# Fitting a nanobody to a charged patch on an M28 peptidase domain

A protein surface rich in glutamate, lysine and exposed backbone is already well served by water. A binder has to replace that water with suitable charges and hydrogen bonds while covering whatever nonpolar surface it can reach. Here a nanobody (VHH) faces that problem on a peptidase M28 domain-containing protein from the Bacteroidota/Chlorobiota group. All structures and binding outcomes below are computed predictions, not laboratory measurements.

Target sequence: MEGNRKDEYVVFSAHYDHIGIRQPNTANADSIANGANDNASGTTAVIELAKYFKSKGKPERTLLFVAFTAEESGGYGSQYFSKQLEPDQIMAMFNIEMIGKPAVEGPNTAWITGFEKSSFGELLQKSAEGTIYEFYPDPYPNQNLFYRSDNATLARLGVPAHTISTTPIDVDPDYHQVSDEFETINVAHLTNTIRAISQAAVGIVSGQDTPTRVDASQLN

Starting nanobody: EVQLVESGGGLVQPGGSLRLSCAASGFTLSRHQMSWVRQAPGKGLEWIGRIYRRGFVLYNPSLKSLVTISRDNSKNTLYLQMNSLRAEDTATYYCARNVYYDYVTKEVNTEGAYWGQGTTVTVSS

Structure prediction before any mutation:
Amino acid sequence: MEGNRKDEYVVFSAHYDHIGIRQPNTANADSIANGANDNASGTTAVIELAKYFKSKGKPERTLLFVAFTAEESGGYGSQYFSKQLEPDQIMAMFNIEMIGKPAVEGPNTAWITGFEKSSFGELLQKSAEGTIYEFYPDPYPNQNLFYRSDNATLARLGVPAHTISTTPIDVDPDYHQVSDEFETINVAHLTNTIRAISQAAVGIVSGQDTPTRVDASQLN
Amino acid sequence: EVQLVESGGGLVQPGGSLRLSCAASGFTLSRHQMSWVRQAPGKGLEWIGRIYRRGFVLYNPSLKSLVTISRDNSKNTLYLQMNSLRAEDTATYYCARNVYYDYVTKEVNTEGAYWGQGTTVTVSS
């Protein structure tokens, strides 16, 4: 979706493969991981955001809606993508994962990986002012989630690329399990979270806000 | 119109404690993110932390062990508890609405912010 600023990109991304091809290790009927929350919920968000921003007319910045492959097998999709664009042209990346279940902080909240590594999270919260939604720092710093998703390749190139999620990964019994199915998804929460991301993105999409670059020399 | 009035400043000895108050009027405090910031003499603004609408508090990492932000929604009042005060904590302390912090540049973004007049804390023997 080309914008008025053809050389300034905003990326909305999700991986669409769930764990890839993995060997069943039981004989039960649900041995195939179907990944409803990780990450059909994120892929749904990218599709709905594309519909939403298309309905708003020509954006100020160019919008890219990307589905990656092999995230859980090593991030091959994001590595290929990062070689197709100049990193300095990417103003922000909204990588969306696991938004089908409410956060520990409650409904109408989302958390952002690497919150302190750029101004991305603060700018989303600025654009969300007056709404019921709040954006929090990643509550799982010991899990290094910033480096474990499709944002990491671009972040290592200085892009303010972050993952947005809601799932309480330390207490969710379905996380990376075969029980991660559509029946466990809170559809109202998913819908509300997509709306919140669309509104929180307005400052960046409009060109009013530009997140600071990640200092790649400080990354692992 | 939006008004914020800080109070509770004064002279305190090193190692002491102090609780600052911020009385809000013209809006409901609990419907907004609220921040404390401070400015030492001759220095730039330093962000202390933010309380979210649901009560979660995010602190400047360098100050996290020294401060506690809280509020009383029935009094429409924000608080800053400071402990183990040092001479470098001498500053004017402000409560604010719509203040955002850049963790990379360490800049405090005050564009569109609502400010109190500040209350002065002096830490001296």
């Amino acid at each position: 979706m080309e914008g008025n600023r053809k050389d300034e990109y905003v990326v909305f991304s999700a991986h669409y493969d769930h764990i890839g091809i993995r060997q069943p290790n039981t004989a039960n009927a649900d041995s195939i991981a179907n990944g409803a929350n990780d990450n059909a919920s994120g892929t749904t968000a990218v599709i709905e955001l594309a519909k939403y921003f298309k309905s708003k007319g020509k954006p100020e910045r160019t919008l890219l809606f990307v589905a990656f492959t092999a995230e859980e097998s090593g991030g091959y999709g994001s590595q290929y993508f990062s070689k197709q664009l100049e990193p300095d042209q990417i103003m922000a990346m909204f990588n969306i994962e696991m938004i089908g279940k409410p956060a520990v902080e409650g409904p109408n909240t989302a958390w952002i990986t690497g919150f302190e590594k750029s101004s991305f999270g603060e700018l989303l919260q600025k654009s969300a002012e007056g709404t019921i939604y709040e954006f929090y720092p990643d509550p799982y710093p010991n899990q290094n989630l910033f480096y474990r998703s499709d944002n990491a390749t671009l972040a290592r190139l200085g892009v303010p690329a972050h993952t947005i999620s809601t799932t309480p990964i330390d207490v969710d019994p379905d996380y990376h399990q075969v029980s991660d199915e559509f029946e466990t998804i809170n559809v109202a929460h998913l819908t509300n979270t997509i709306r919140a991301i669309s509104q929180a993105a307005v400052g960046i999409v409009s060109g009013q806000d530009t997140p600071t670059r990640v200092d790649a020399s400080q990354l692992n | 119109e939006v008004q914020l009035v800080e109070s509770g400043g004064g002279l305190v000895q090193p190692g002491g404690s102090l609780r600052l108050s911020c009385a809000a009027s013209g809006f409901t405090l609990s419907r907004h993110q609220m921040s404390w910031v401070r400015q030492a003499p001759g220095k730039g603004l330093e962000w202390i932390g933010r309380i979210y609408r649901r009560g979660f508090v995010l602190y400047n990492p360098s100050l996290k062990s020294l401060v506690t932000i809280s509020r009383d929604n029935s009094k429409n009042t924000l608080y800053l508890q400071m402990n183990s005060l040092r001479a470098e904590d001498t500053a004017t302390y402000y409560c604010a609405r719509n203040v955002y912090y850049d963790y990379v540049t360490k800049e405090v973004n005050t564009e569109g912010a609502y400010w109190g007049q500040g209350t002065t804390v002096t830490v001296s023997s």

Residues are numbered sequentially along each chain, with no antibody numbering scheme. Every trial mutates the incumbent, the best binder so far, and is judged against it.

## CDR3 and the CDR2 edge

Q: Binder Asp102, in CDR3, rests against target Thr212. What does D102P do?

A: It comes out far behind in the prediction, and the binder can no longer be placed reliably. Proline removes both a carboxylate and a backbone NH and restricts the chain, any of which could disturb the loop.

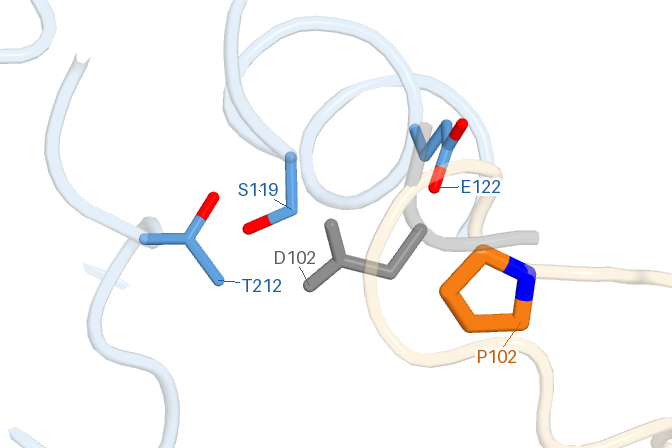
D102P near target Ser119, Glu122 and Thr212, with the old side chain gray, the new one orange and target residues blue. These views use one predicted model apiece and draw its polar contacts as dashes; the text goes by what most predictions agree on, which may be fewer bonds.

Q: In CDR2, Arg54 forms a salt bridge with target Glu134, hydrogen-bonds to the Pro107 backbone and lies against Thr109. How does R54L fare?

A: The predicted effect is about neutral, so the incumbent stays. Leucine lies against target Glu105 and Thr109. Elsewhere, binder Asn98 gains a hydrogen bond to target Glu129, while binder Arg53 loses its bond to the target's Thr131 backbone. The gains may roughly offset the losses.

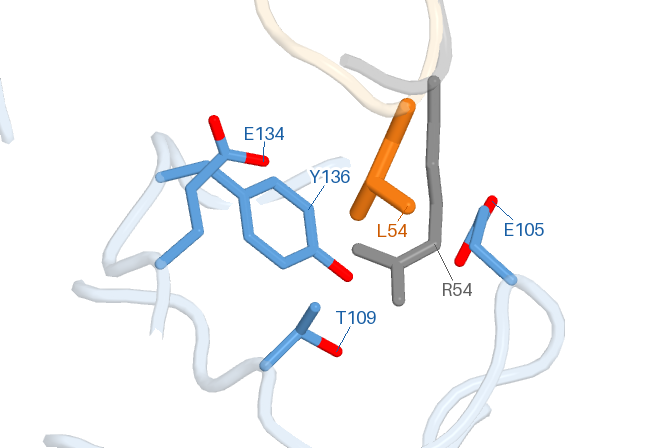
R54L with target Glu105, Thr109, Glu134 and Tyr136, the old binder laid onto the new pose.

Q: Tyr52 of CDR2 sits against target Glu134 and Tyr136 and hydrogen-bonds to the Phe135 backbone. What follows from Y52K?

A: The predicted effect is strongly negative, and no trustworthy pose emerges. Although lysine could complement a nearby glutamate, it probably cannot replace a flat ring that covers the strand and holds a hydroxyl in position.

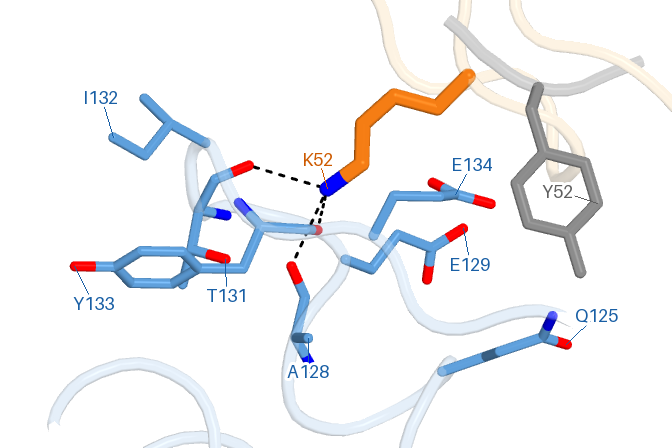
Y52K among target residues including Gln125, Glu129, Tyr133 and Glu134.

## Facing the target helix

Q: Asn109, in CDR3, has no lasting contact with the target. What is the effect of N109D?

A: This variant comes out ahead in the prediction and becomes the incumbent. Asp109 forms a salt bridge with Lys126 on the target helix, and binder Gln33 gains a hydrogen bond to target Glu134. The likely benefit is a complementary charge added with almost no change in size.

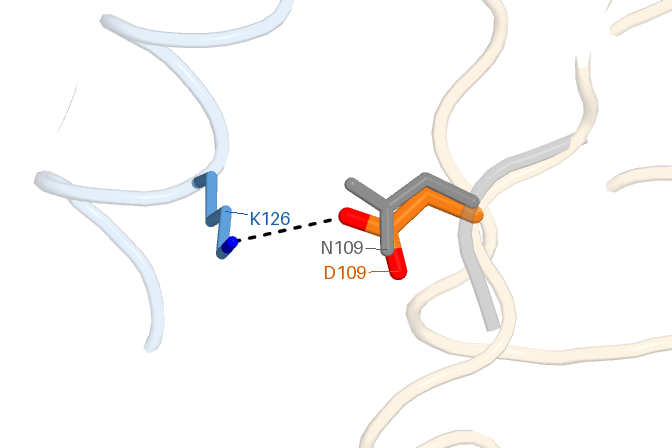
N109D beside target Lys126.

Q: Arg50 of CDR2 makes a salt bridge with target Glu122 on the same helix. Where does R50N leave the design?

A: It falls far behind in the prediction, without a dependable placement on the target. Asparagine is short and neutral, so the result suggests that arginine's reach and charge help anchor the binder.

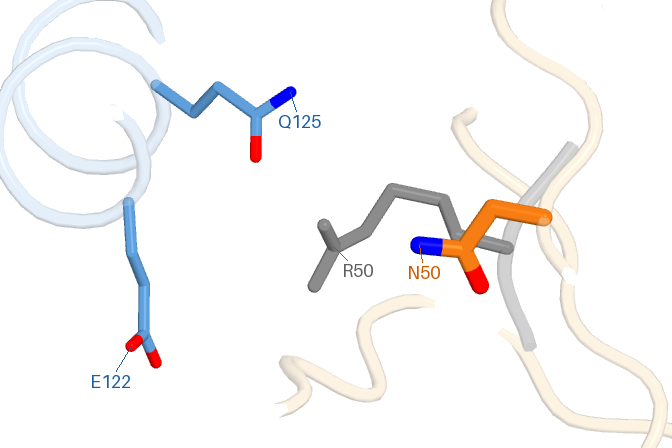
R50N with target Glu122 and Gln125.

Q: In CDR3, Tyr100 lies across target Gln125 and Lys126 and hydrogen-bonds to Glu129. How does Y100N compare?

A: The predicted effect is negative. Asn100 only grazes target Glu122 and Lys126. A small amide can still form hydrogen bonds, but it apparently lacks the breadth to cover the long side chains of this helix.

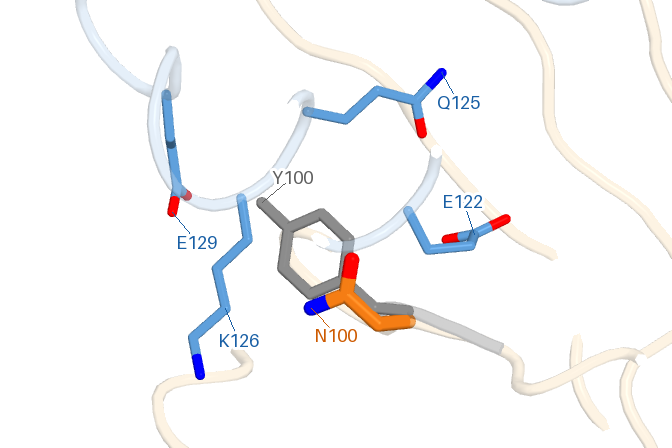
Y100N with target Glu122, Gln125, Lys126 and Glu129.

## The tips of CDR2 and CDR3

Q: In the current incumbent, binder Arg54 leans on target Glu105. What happens with R54P?

A: The variant comes out far behind in the prediction, and its position on the target is uncertain. Since leucine is tolerated here, the lost charge is an unlikely explanation. Proline more probably distorts the CDR2 turn.

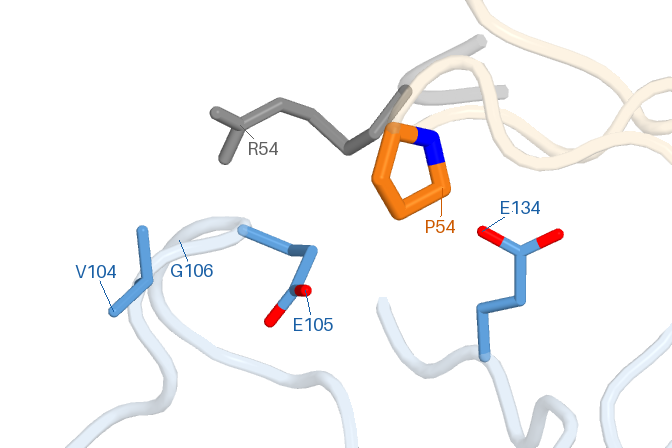
R54P near target Val104, Glu105, Gly106 and Glu134.

Q: Binder Val104, in CDR3, sits against target Thr212. What does V104L bring?

A: Its predicted effect is strongly negative, with no reliable complex to inspect. Both residues are hydrophobic, so shape may be the issue: leucine is longer and branches farther from the backbone.

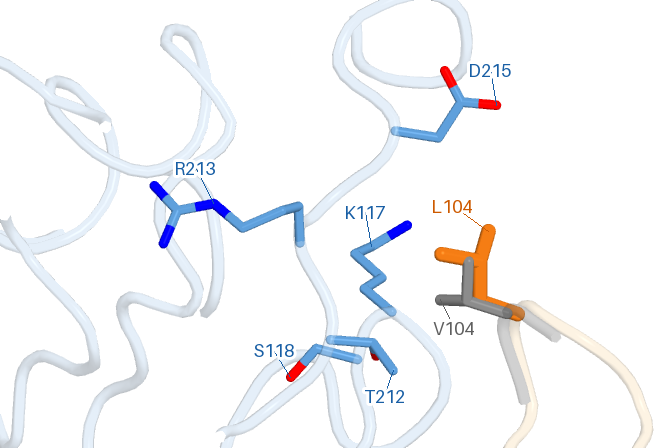
V104L with target Lys117, Ser118, Thr212, Arg213 and Asp215.

Q: Arg53 of CDR2 hydrogen-bonds to the target backbone at Ile132 and Tyr133. It also meets target Glu134 through packing, a salt bridge and a hydrogen bond from its own backbone. How does R53K fare?

A: The predicted effect is positive, and the mutation is carried forward with N109D. Lys53 keeps the packing and backbone bond with target Glu134, but its side chain now bonds to the Thr131 backbone. The salt bridge goes, as does binder Gln33's bond to Glu134. Lysine's compact tip may suit this target loop better, though the contacts alone do not explain the gain.

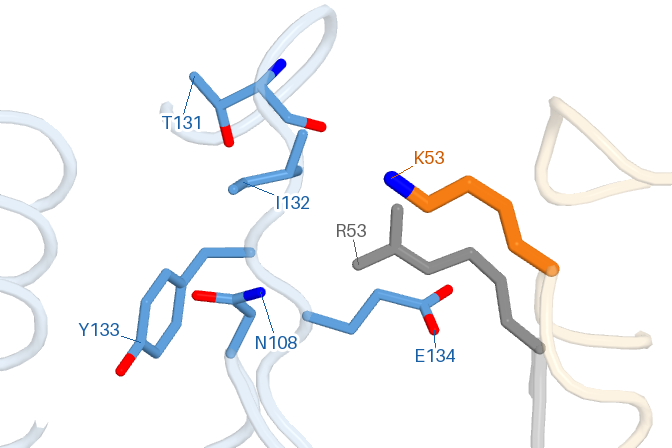
R53K with target Asn108, Thr131, Ile132, Tyr133 and Glu134.

## CDR3 beside target Thr212

Q: Binder Val104 now nestles against both Ser118 and Thr212 of the target. What is the result of V104S?

A: Serine comes out far behind in the prediction. It hydrogen-bonds to target Thr212 but gives up valine's packing. The new bond seems poor compensation, perhaps because water could satisfy those groups equally well.

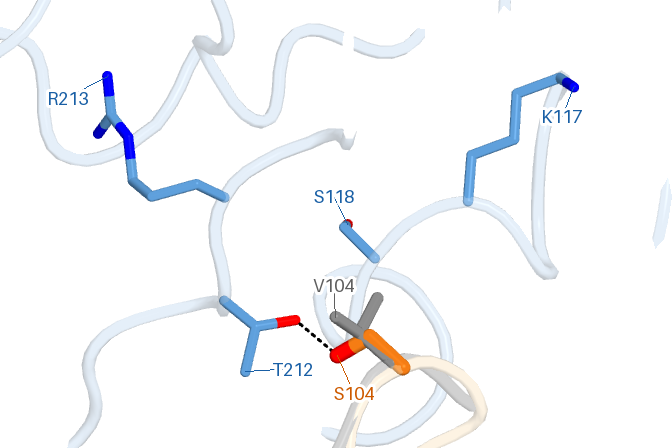
V104S with target Lys117, Ser118, Thr212 and Arg213.

Q: The neighbouring binder residue, Thr105, makes only glancing contact with target Thr212. What does T105G do?

A: The predicted effect is large and negative, leaving no convincing pose. So faint a contact does not account for this. Glycine may loosen a loop that the branched threonine helps hold in shape.

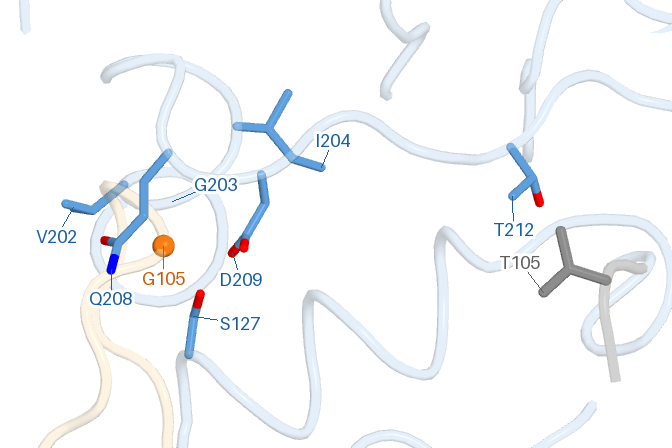
T105G laid onto the earlier design's pose, with target residues including Gln208, Asp209 and Thr212.

Q: With binder Val104 still against target Ser118 and Thr212, how does V104H compare?

A: The prediction puts it far behind. Histidine merely brushes target Glu116, Thr212, Arg213 and Asp215. Together with leucine and serine, it suggests that this position needs a compact, nonpolar side chain.

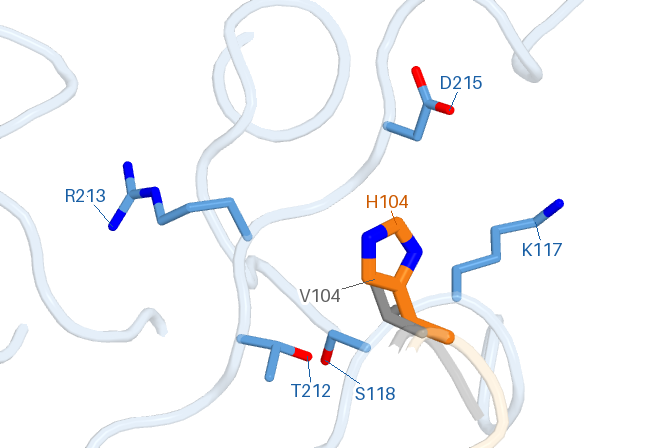
V104H with target Lys117, Ser118, Thr212, Arg213 and Asp215.

## The aromatic stretch of CDR3

Q: Binder Tyr100 covers target Gln125 and Lys126. What follows from Y100A?

A: The predicted effect is strongly negative. Alanine scarcely reaches target Glu122 and Lys126, and binder Val104 loses its contact with target Ser118. Binder Gln33, Arg97 and Tyr103 gain interactions with target Gln125, Glu129 and Glu122 respectively, but these do not compensate. As with asparagine, the missing ring is the likely cause.

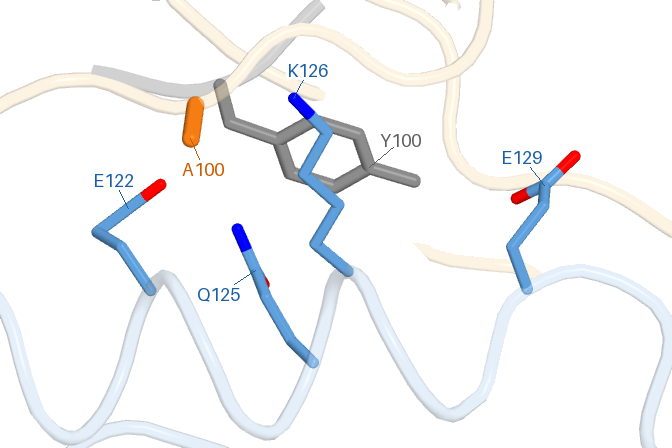
Y100A with target Glu122, Gln125, Lys126 and Glu129.

Q: Binder Tyr103 fits against target Phe115, Glu116 and Glu122. Where does Y103F leave the design?

A: It comes out ahead in the prediction and takes over as the incumbent. Phenylalanine touches the same residues, so the contacts offer no clear explanation. Tyr103 hydrogen-bonds to target Glu122 in the starting design but not just before this mutation, so removing its hydroxyl may avoid burying an unpartnered polar group.

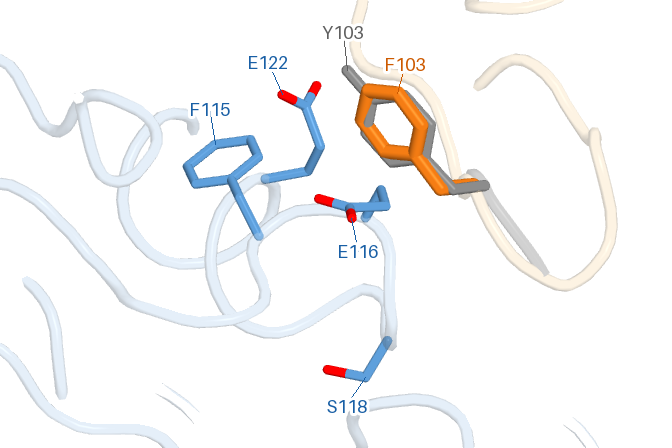
Y103F with target Phe115, Glu116, Ser118 and Glu122.

Q: Binder Asp102 now lies against target Ser119 and Thr212. What is the effect of D102A?

A: The predicted effect is sharply negative, and the binder finds no reliable placement. Alanine lacks proline's backbone restrictions yet also fares badly, which suggests that the aspartate side chain itself matters, for fit or for loop shape.

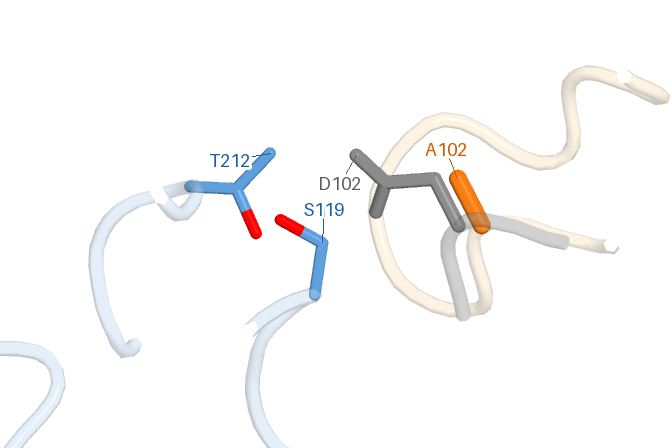
D102A with target Ser119 and Thr212.

Q: The ring of binder Phe103 contacts target Phe115, Glu116 and Glu122. How does F103M fare?

A: Methionine comes out far behind in the prediction. It keeps only the contact with target Glu116, and binder Asn98 no longer rests on target Glu129. A flexible hydrophobic chain apparently cannot span this patch as either aromatic ring does.

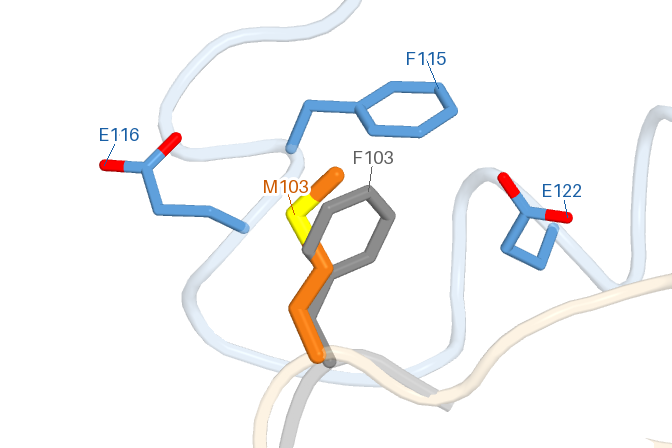
F103M with target Phe115, Glu116 and Glu122.

## CDR2 beside target Glu134

Q: Binder Lys53 hydrogen-bonds to the target's Thr131 backbone, lies against target Glu134 and bonds to it through its own backbone. What does K53S do?

A: It comes out about level in the prediction, so lysine stays. Serine keeps the backbone bond to target Glu134 and adds a side-chain bond to it, as does binder Gln33. These may offset the lost packing and Thr131 bond, so a positive charge seems optional here.

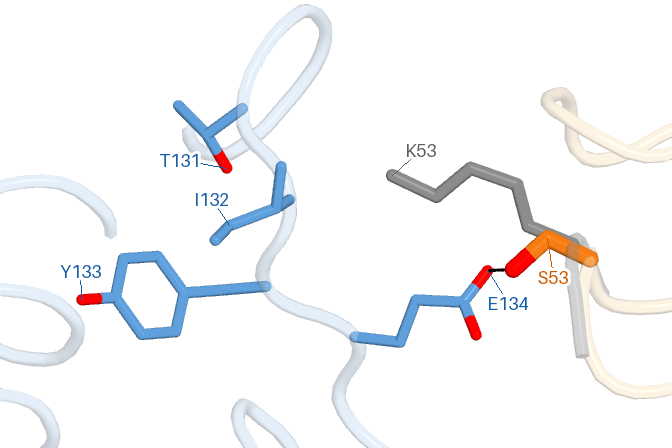
K53S with target Thr131, Ile132, Tyr133 and Glu134.

## The whole interface

The best design carries R53K+Y103F+N109D. It comes out far ahead of the start in the prediction, and its interface is modelled with confidence.

Final sequence: EVQLVESGGGLVQPGGSLRLSCAASGFTLSRHQMSWVRQAPGKGLEWIGRIYKRGFVLYNPSLKSLVTISRDNSKNTLYLQMNSLRAEDTATYYCARNVYYDFVTKEVDTEGAYWGQGTTVTVSS

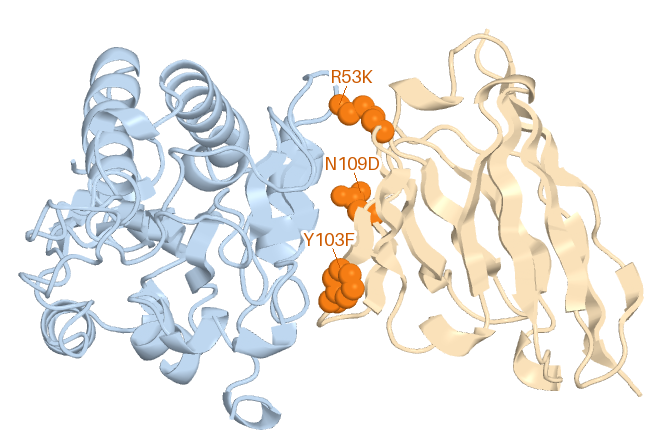
The final complex, with the target pale blue, the binder pale orange and the side chains changed by R53K+Y103F+N109D as orange spheres.

Along the target helix, the predictions favor complementary charges and a broad ring: binder Arg50 opposite target Glu122, binder Asp109 opposite target Lys126, and binder Tyr100 across target Gln125 and Lys126.

In CDR2, they favor Tyr52 against the target strand from Glu134 to Tyr136. Binder position 53 does better with lysine than arginine, and serine roughly matches lysine, while position 54 accepts arginine or leucine. Binder Phe56 and Leu58 cover target Pro137, but no trial tests them.

At the CDR3 tip, they favor aspartate at 102, an aromatic ring at 103 (preferably phenylalanine), compact valine at 104 and threonine at 105. On the same predicted evidence, the binder changes to avoid are proline at 54 or 102, alanine at 102, glycine at 105, a short neutral residue at 50, loss of the ring at 52, 100 or 103, and a larger or polar side chain at 104.